# Mutational analysis of a minibinder against a VapC family ribonuclease

The binder covers a surface of the VapC toxin family PIN domain ribonuclease from Bacteroidota where strands and helices form a hydrophobic patch, bordered by acidic and polar side chains. It is a 66-residue minibinder that meets this surface with two helices. All structures and binding effects described here come from computational prediction, not laboratory measurement.

Target sequence: MNGNSYLLDTNTILYVLQGNRQIAEMINEKDLFVSFITELELLGYKNIAENDRIKIENFLSECTIVDINPIIKANTIEIRRKYGVKLPDAIVAGTALFLEIPLITADKGFNKMEEIRLILAEIQ

Starting binder sequence: MSKEEKEEYKVAKELARLFMKAIEKARKKLGKKEARKKQKELISELQYAIKNFPKGRTAYREFLEQ

The predicted pose of the binder on its target:
Amino acid sequence: MNGNSYLLDTNTILYVLQGNRQIAEMINEKDLFVSFITELELLGYKNIAENDRIKIENFLSECTIVDINPIIKANTIEIRRKYGVKLPDAIVAGTALFLEIPLITADKGFNKMEEIRLILAEIQ
Amino acid sequence: MSKEEKEEYKVAKELARLFMKAIEKARKKLGKKEARKKQKELISELQYAIKNFPKGRTAYREFLEQ
Repeated sequence: MNGNSYLLDTNTILYVLQGNRQIAEMINEKDLFVSFITELELLGYKNIAENDRIKIENFLSECTIVDINPIIKANTIEIRRKYGVKLPDAIVAGTALFLEIPLITADKGFNKMEEIRLILAEIQ
Repeated sequence: MSKEEKEEYKVAKELARLFMKAIEKARKKLGKKEARKKQKELISELQYAIKNFPKGRTAYREFLEQ
């Protein structure tokens, strides 16, 4: 639990697959979690190239996919009411709250969510 | 949330904490392939327990009857 487990969002996974070393080193040998909604976003991308689909599937096979459940649903509703963020972001945040693990993201929009532990990835 | 729903939420969170400890134990104790298989089993068991938790379903039915 002390830095052994992380939740990843869609863009963070894409950055890793595109060769970002900082994120790759951070997540190496860790227990990685991904929301079902992130899986849908990655694999449901219109006109996804075969090679990209395979890379995504291989990466996700190394992660624990967390499906919706009543607790994540309750968290998601409360986050949406409090912050007005998009539904996928609320589901990701609600999942992080459920597992009590940090979210690694480059999206500064999560900063306002006081309830979640956030690791902001800088992409430069 | 009702008092029963709040209590069920607390129980589910404790189950999630126990799950996270089991995930870590599997990673440390097993080979990489075996650990991933165990971790997938653990998440399936957790999700089943939460989705079929009788008190959670009972609280939902009470809400609908109000």

Each variant adds mutations to the reference, the best binder so far, and is compared with it. The starting binder is the first reference.

(1) M20Q+Q39N. Binder Met20 rests against target Phe33, while Gln39 only grazes target Asp31 and Thr64. The binder bearing these mutations is predicted to engage the target less tightly than the reference does. Gln20 hydrogen-bonds to the backbone of target Leu99 and Asn39 to target Asp31, but binder Lys13 and Ala16 lose contacts. The new polar bonds may not repay the lost hydrophobic packing.

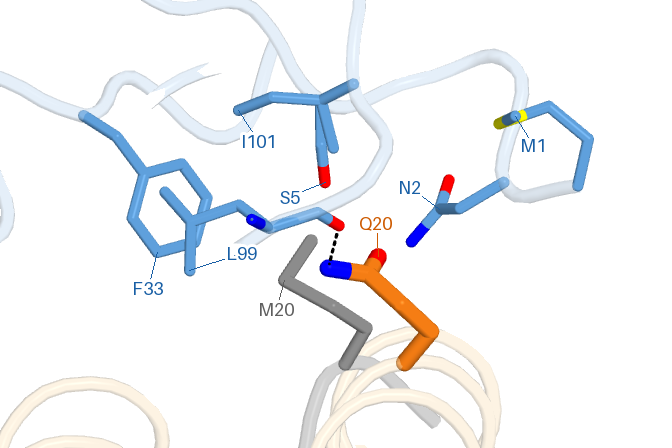
M20Q near target Phe33 and Leu99, with the old side chain gray, the new one orange and target residues blue. The close-ups each come from a single predicted structure, whose polar contacts are dashed; the text follows the consensus of the predictions, so the two can differ.

(2) A16V+Q39R. Binder Ala16 touches target Phe98, and Gln39 lies at the edge of target Asp31 and Thr64. The predicted call is better, and this variant becomes the reference. Val16 reaches both Phe98 and Leu99 of the target. Arg39 lies against target Phe33, forms a salt bridge with Asp31 and hydrogen-bonds to Thr64. Fuller hydrophobic packing and charge pairing may both contribute, but their shares cannot be separated.

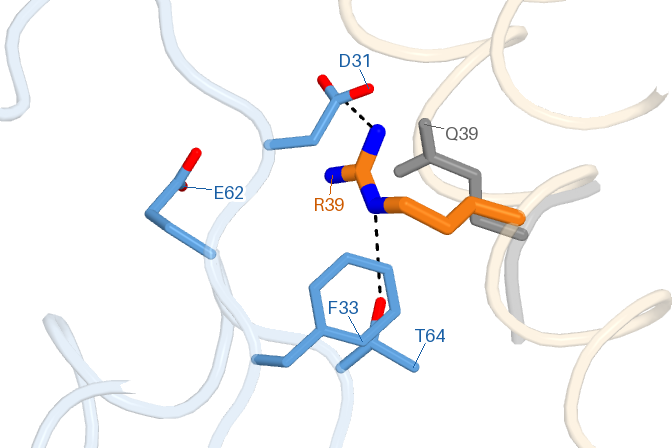
Q39R beside target Asp31, Phe33 and Thr64.

(3) V16W+I50S. Binder Val16 contacts target Phe98 and Leu99, and Ile50 contacts target Asn69, Ile71 and Phe98. The bottom line is much poorer predicted binding. The variant cannot be placed reliably on the target. Tryptophan may be too bulky, and serine too small and polar, for the surface around target Phe98.

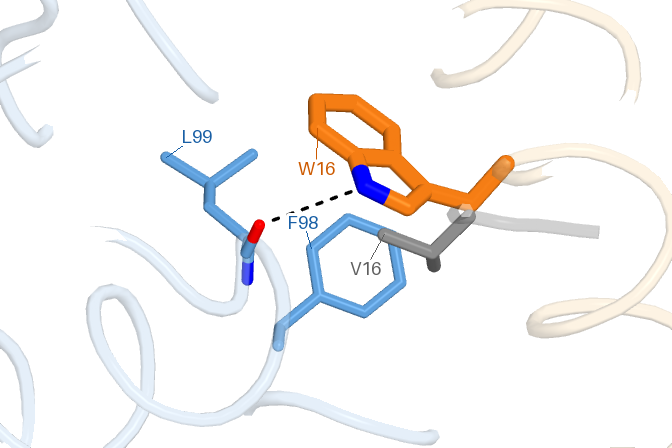
V16W beside target Phe98 and Leu99.

(4) R17I+R36K. Binder Arg17 and Arg36 form salt bridges with target Glu100 and Glu62, respectively. This variant is expected to engage the target far less tightly than the reference. No dependable bound arrangement emerges. Isoleucine cannot pair with a carboxylate, and lysine offers fewer hydrogen-bonding geometries than arginine, so both acidic anchors may be compromised.

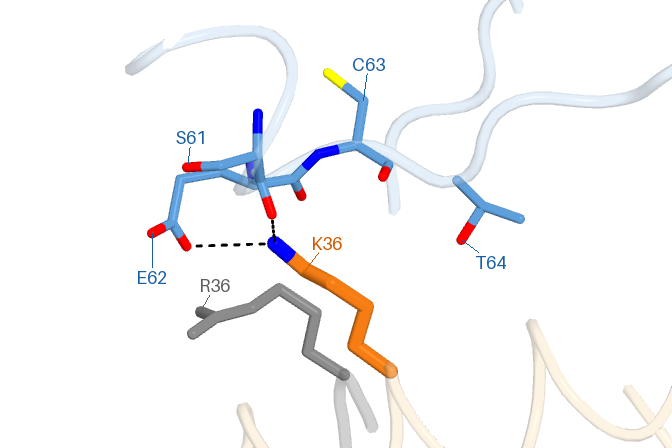
R36K near target Ser61 and Glu62.

(5) M20H+I50V. Binder Met20 lies against target Phe33, and Ile50 against target Asn69, Ile71 and Phe98. The computed call is no appreciable difference, so the reference stays. His20 touches target Asn2 and bonds to the Leu99 backbone, while Val50 keeps target Asn69 and Phe98. Binder Ile43 gains target Val66, but the Arg17 salt bridge and the Ile23 contact with target Phe33 disappear. Gains and losses may roughly cancel.

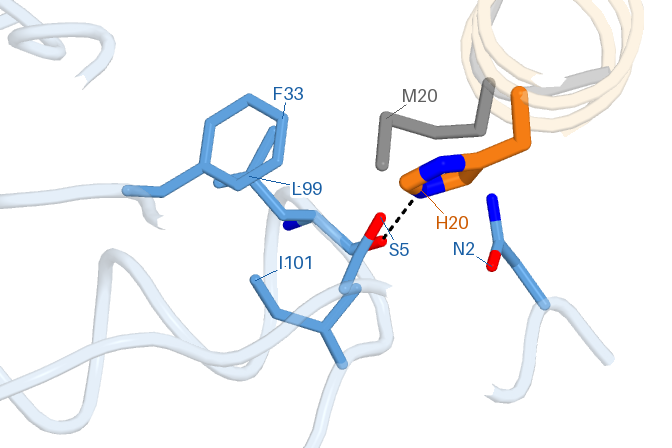
M20H near target Asn2, Phe33 and Leu99.

(6) R39M+I43F. Binder Arg39 engages target Asp31, Phe33 and Thr64, and binder Ile43 shares the latter two. The modelled result is much poorer binding. Phe43 extends its contacts to target Val66, Phe98 and Leu99, whereas Met39 merely touches target Asp31, without the salt bridge or hydrogen bond. Wider hydrophobic contact apparently fails to replace those polar interactions, or the larger ring may itself disturb the fit.

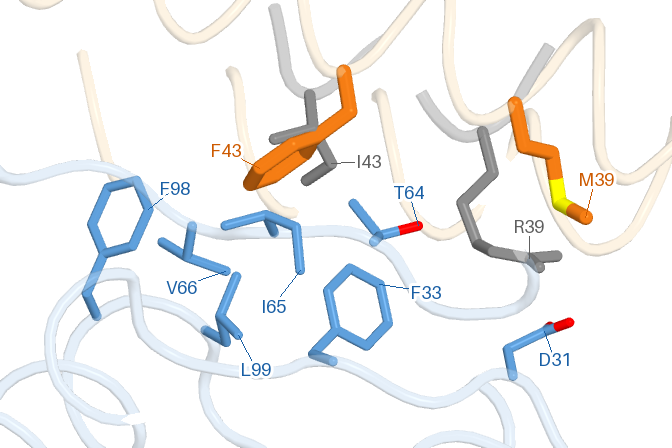
R39M+I43F among target Asp31, Phe33, Thr64, Val66 and Phe98.

(7) R17H+I23R. Binder Arg17 pairs with target Glu100, and Ile23 leans on target Phe33. The binder carrying both mutations is predicted to hold the target far less tightly than the reference does. His17 scarcely reaches target Glu100. Arg23 keeps the Phe33 contact and bonds to target Asp31 and Thr64, but binder Arg27 loses its own bridge to Asp31. The added arginine probably competes for a carboxylate that is already served, while another loses its partner.

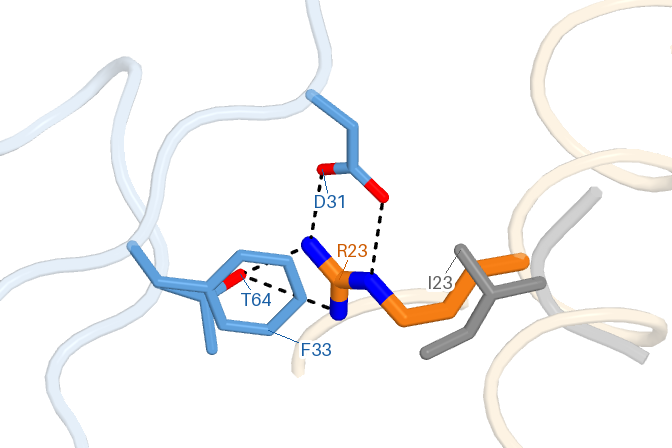
I23R beside target Asp31, Phe33 and Thr64.

(8) K21D+Q47R. Binder Lys21 touches target Met1, and Gln47 hydrogen-bonds to target Asn69 and the Asp67 backbone. The predicted call is far worse. The bound geometry is uncertain, so contacts offer no explanation. Aspartate may be repelled by this acidic surface, and arginine may not reproduce the bonds of the glutamine amide.

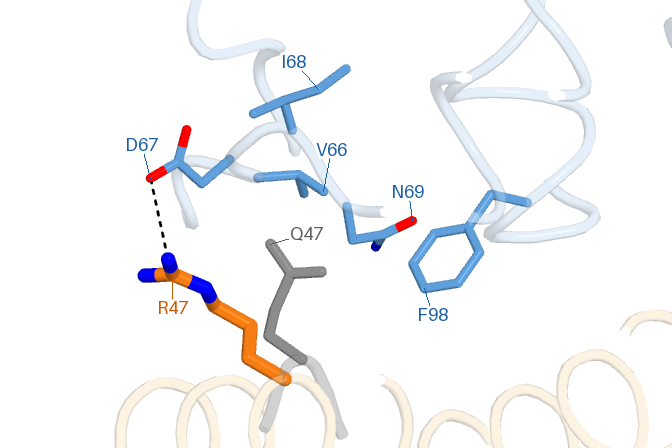
Q47R near target Asp67 and Asn69.

(9) K21H+K51A. Binder Lys21 contacts target Met1, while Lys51 only skims the target from Asp67 to Pro70. The bottom line is a large loss of computed binding. No trustworthy complex results, and the light original contacts do not explain so large an effect. Removing positive charge opposite an acidic surface is one possible cause.

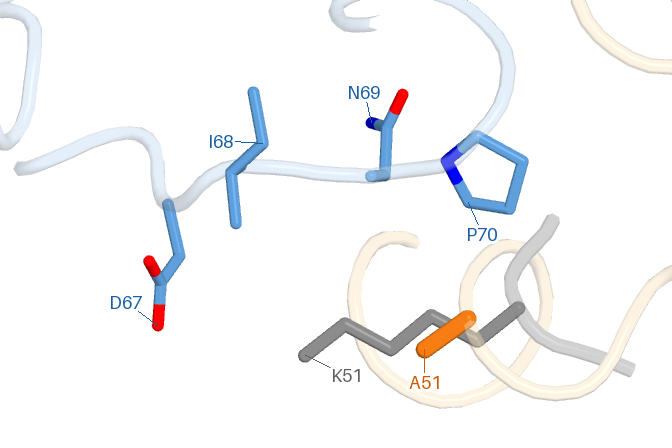
K51A near target Asp67, Asn69 and Pro70.

(10) R39K+K51L. Binder Arg39 bridges to target Asp31 and contacts Phe33 and Thr64, while Lys51 sits loosely by target Asp67. This variant is modelled as engaging the target far less tightly than the reference. Its position on the target is unresolved. Lysine preserves the charge at position 39 but lacks the flat guanidinium group, which may matter, as may the charge lost at position 51.

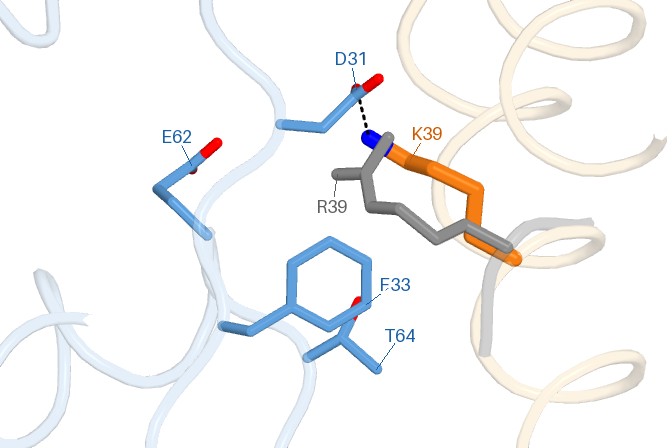
R39K beside target Asp31, Phe33 and Thr64.

(11) V16M+R36K. Binder Val16 sits against target Phe98 and Leu99, and Arg36 pairs with target Glu62. The call from the prediction is far worse. Met16 keeps both hydrophobic partners and adds target Glu100, and Lys36 retains the salt bridge, so the contacts do not explain the loss. Ordering a flexible methionine, or pairing through lysine, may simply be less favorable.

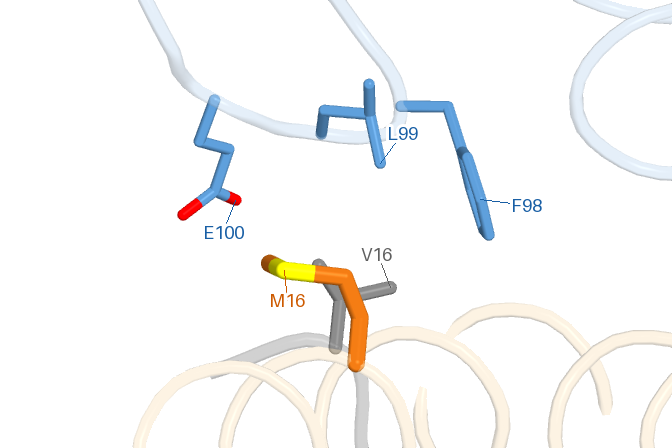
V16M beside target Phe98, Leu99 and Glu100.

(12) V16I+R36Y. Binder Val16 again supplies the contact with target Phe98 and Leu99, and Arg36 the bridge to target Glu62. The net prediction is much poorer binding. No reliable binding mode is found. Tyrosine cannot supply the positive charge, and even isoleucine may crowd position 16, although neither effect is isolated.

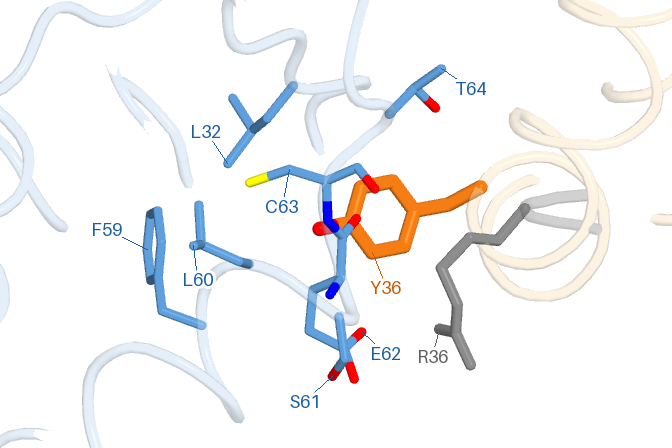
R36Y near target Ser61, Glu62 and Cys63, with the variant superimposed on the reference pose.

(13) A12P+M20Y. Binder Ala12 touches target Ile71, and Met20 touches target Phe33. With these mutations, the binder is expected to engage far less tightly than the reference. Pro12 keeps its contact, and Tyr20 moves to target Asn2 and Leu99, while binder Val16, Arg17 and Ile23 each lose an interaction. Proline, which lacks a backbone amide hydrogen, may distort the first helix, or the bulky tyrosine may displace it.

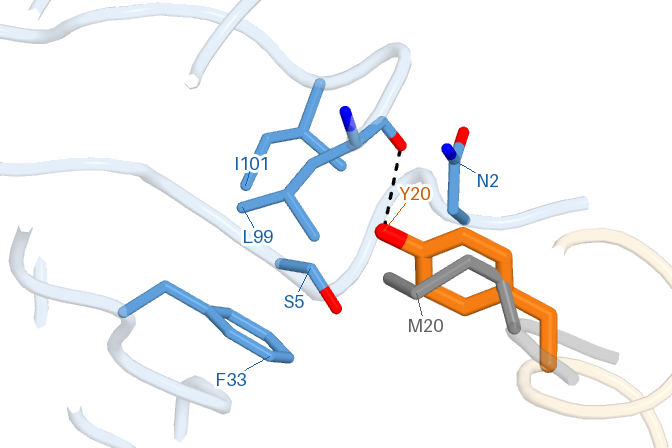
M20Y near target Asn2, Phe33 and Leu99.

(14) R39K+K51I. Binder Arg39 links target Asp31, Phe33 and Thr64, whereas Lys51 brushes the target around Asn69. The computed call is far worse. The complex is too uncertain for its contacts to be read. The resemblance to variant 10 suggests a shared cause, either lysine at position 39 or a hydrophobic residue replacing Lys51.

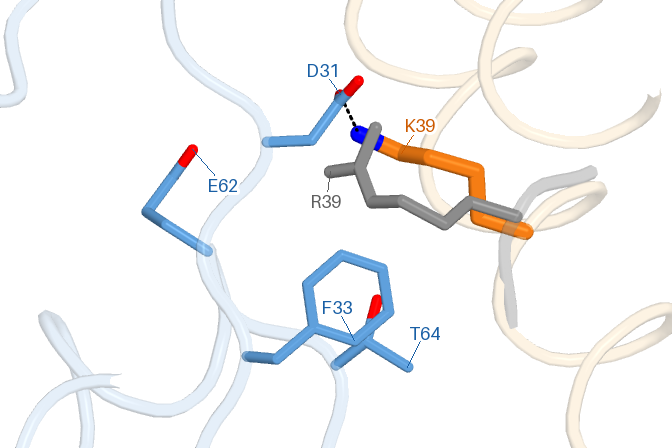
R39K near target Asp31, Phe33, Glu62 and Thr64.

(15) K32L+R36H. Binder Lys32 makes marginal contact with target Glu29, and Arg36 bridges to target Glu62. The bottom line is poorer predicted binding. Leu32 settles against target Glu29. His36 touches target Ser61, Glu62 and Cys63 and bonds to the Ser61 backbone, but forms no salt bridge. Largely neutral side chains seem to serve these acidic sites less well than cations do.

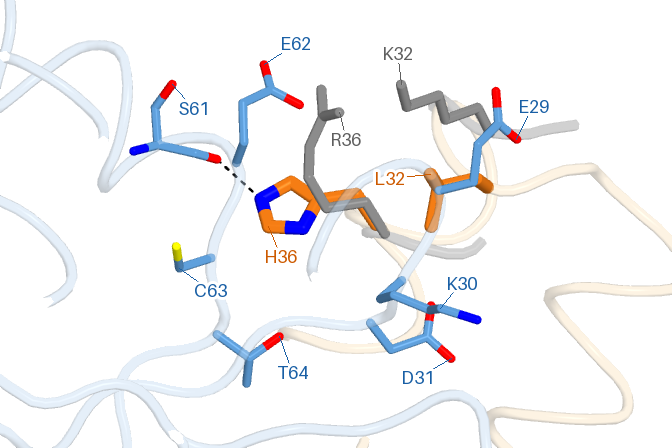
K32L+R36H near target Glu29, Ser61, Glu62 and Cys63.

(16) E8Y+I50V. Binder Glu8 has no consistent target partner, and Ile50 contacts target Asn69, Ile71 and Phe98. The binder bearing this pair is predicted to engage the target more tightly than the reference, and replaces it. Tyr8 lies against target Ile71, which Val50 relinquishes while keeping its other partners, and binder Tyr9 gains target Ala74. Extended hydrophobic coverage and one fewer negative charge plausibly help. I50V also appears in the neutral variant 5, which hints at a role for Tyr8 without isolating it.

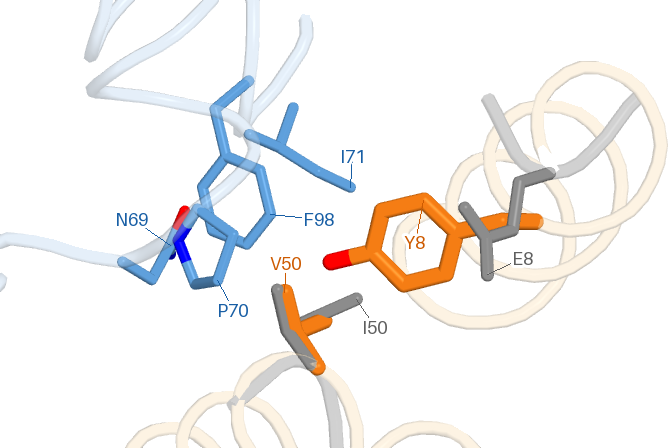
E8Y+I50V near target Asn69, Ile71 and Phe98.

The best design overall is variant 16, which carries E8Y+A16V+Q39R+I50V. It is predicted to bind far better than the starting binder, and its interface is modelled with confidence.

Final binder sequence: MSKEEKEYYKVAKELVRLFMKAIEKARKKLGKKEARKKRKELISELQYAVKNFPKGRTAYREFLEQ

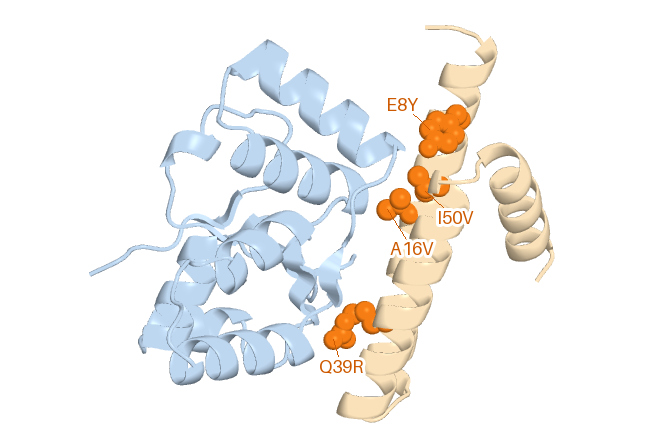
The whole final complex, with the target pale blue, the binder pale orange and side chains that differ from the start as orange spheres.

The predictions favor a binder that covers the hydrophobic center with moderately sized nonpolar side chains. Binder Val16, Leu46 and Val50 meet target Phe98, while binder Met20, Ile23 and Ile43 meet target Phe33. At one edge, binder Tyr8, Tyr9 and Ala12 cover target Ile71. The acidic rim favors arginine, with binder Arg17 opposite target Glu100, Arg36 opposite target Glu62, and Arg27 and Arg39 opposite target Asp31. The amide of binder Gln47 supplies hydrogen bonds to target Asn69 and the Asp67 backbone.

The predictions disfavor variants that replace binder Arg17, Arg36 or Arg39, even with lysine at the latter two, or that give up Lys21, Gln47 or Lys51. They also disfavor enlarging binder Val16 or Ile43, adding an arginine at position 23, and placing proline in the first helix. Because the mutations come in pairs, each of these preferences remains an inference, firmest where several variants agree.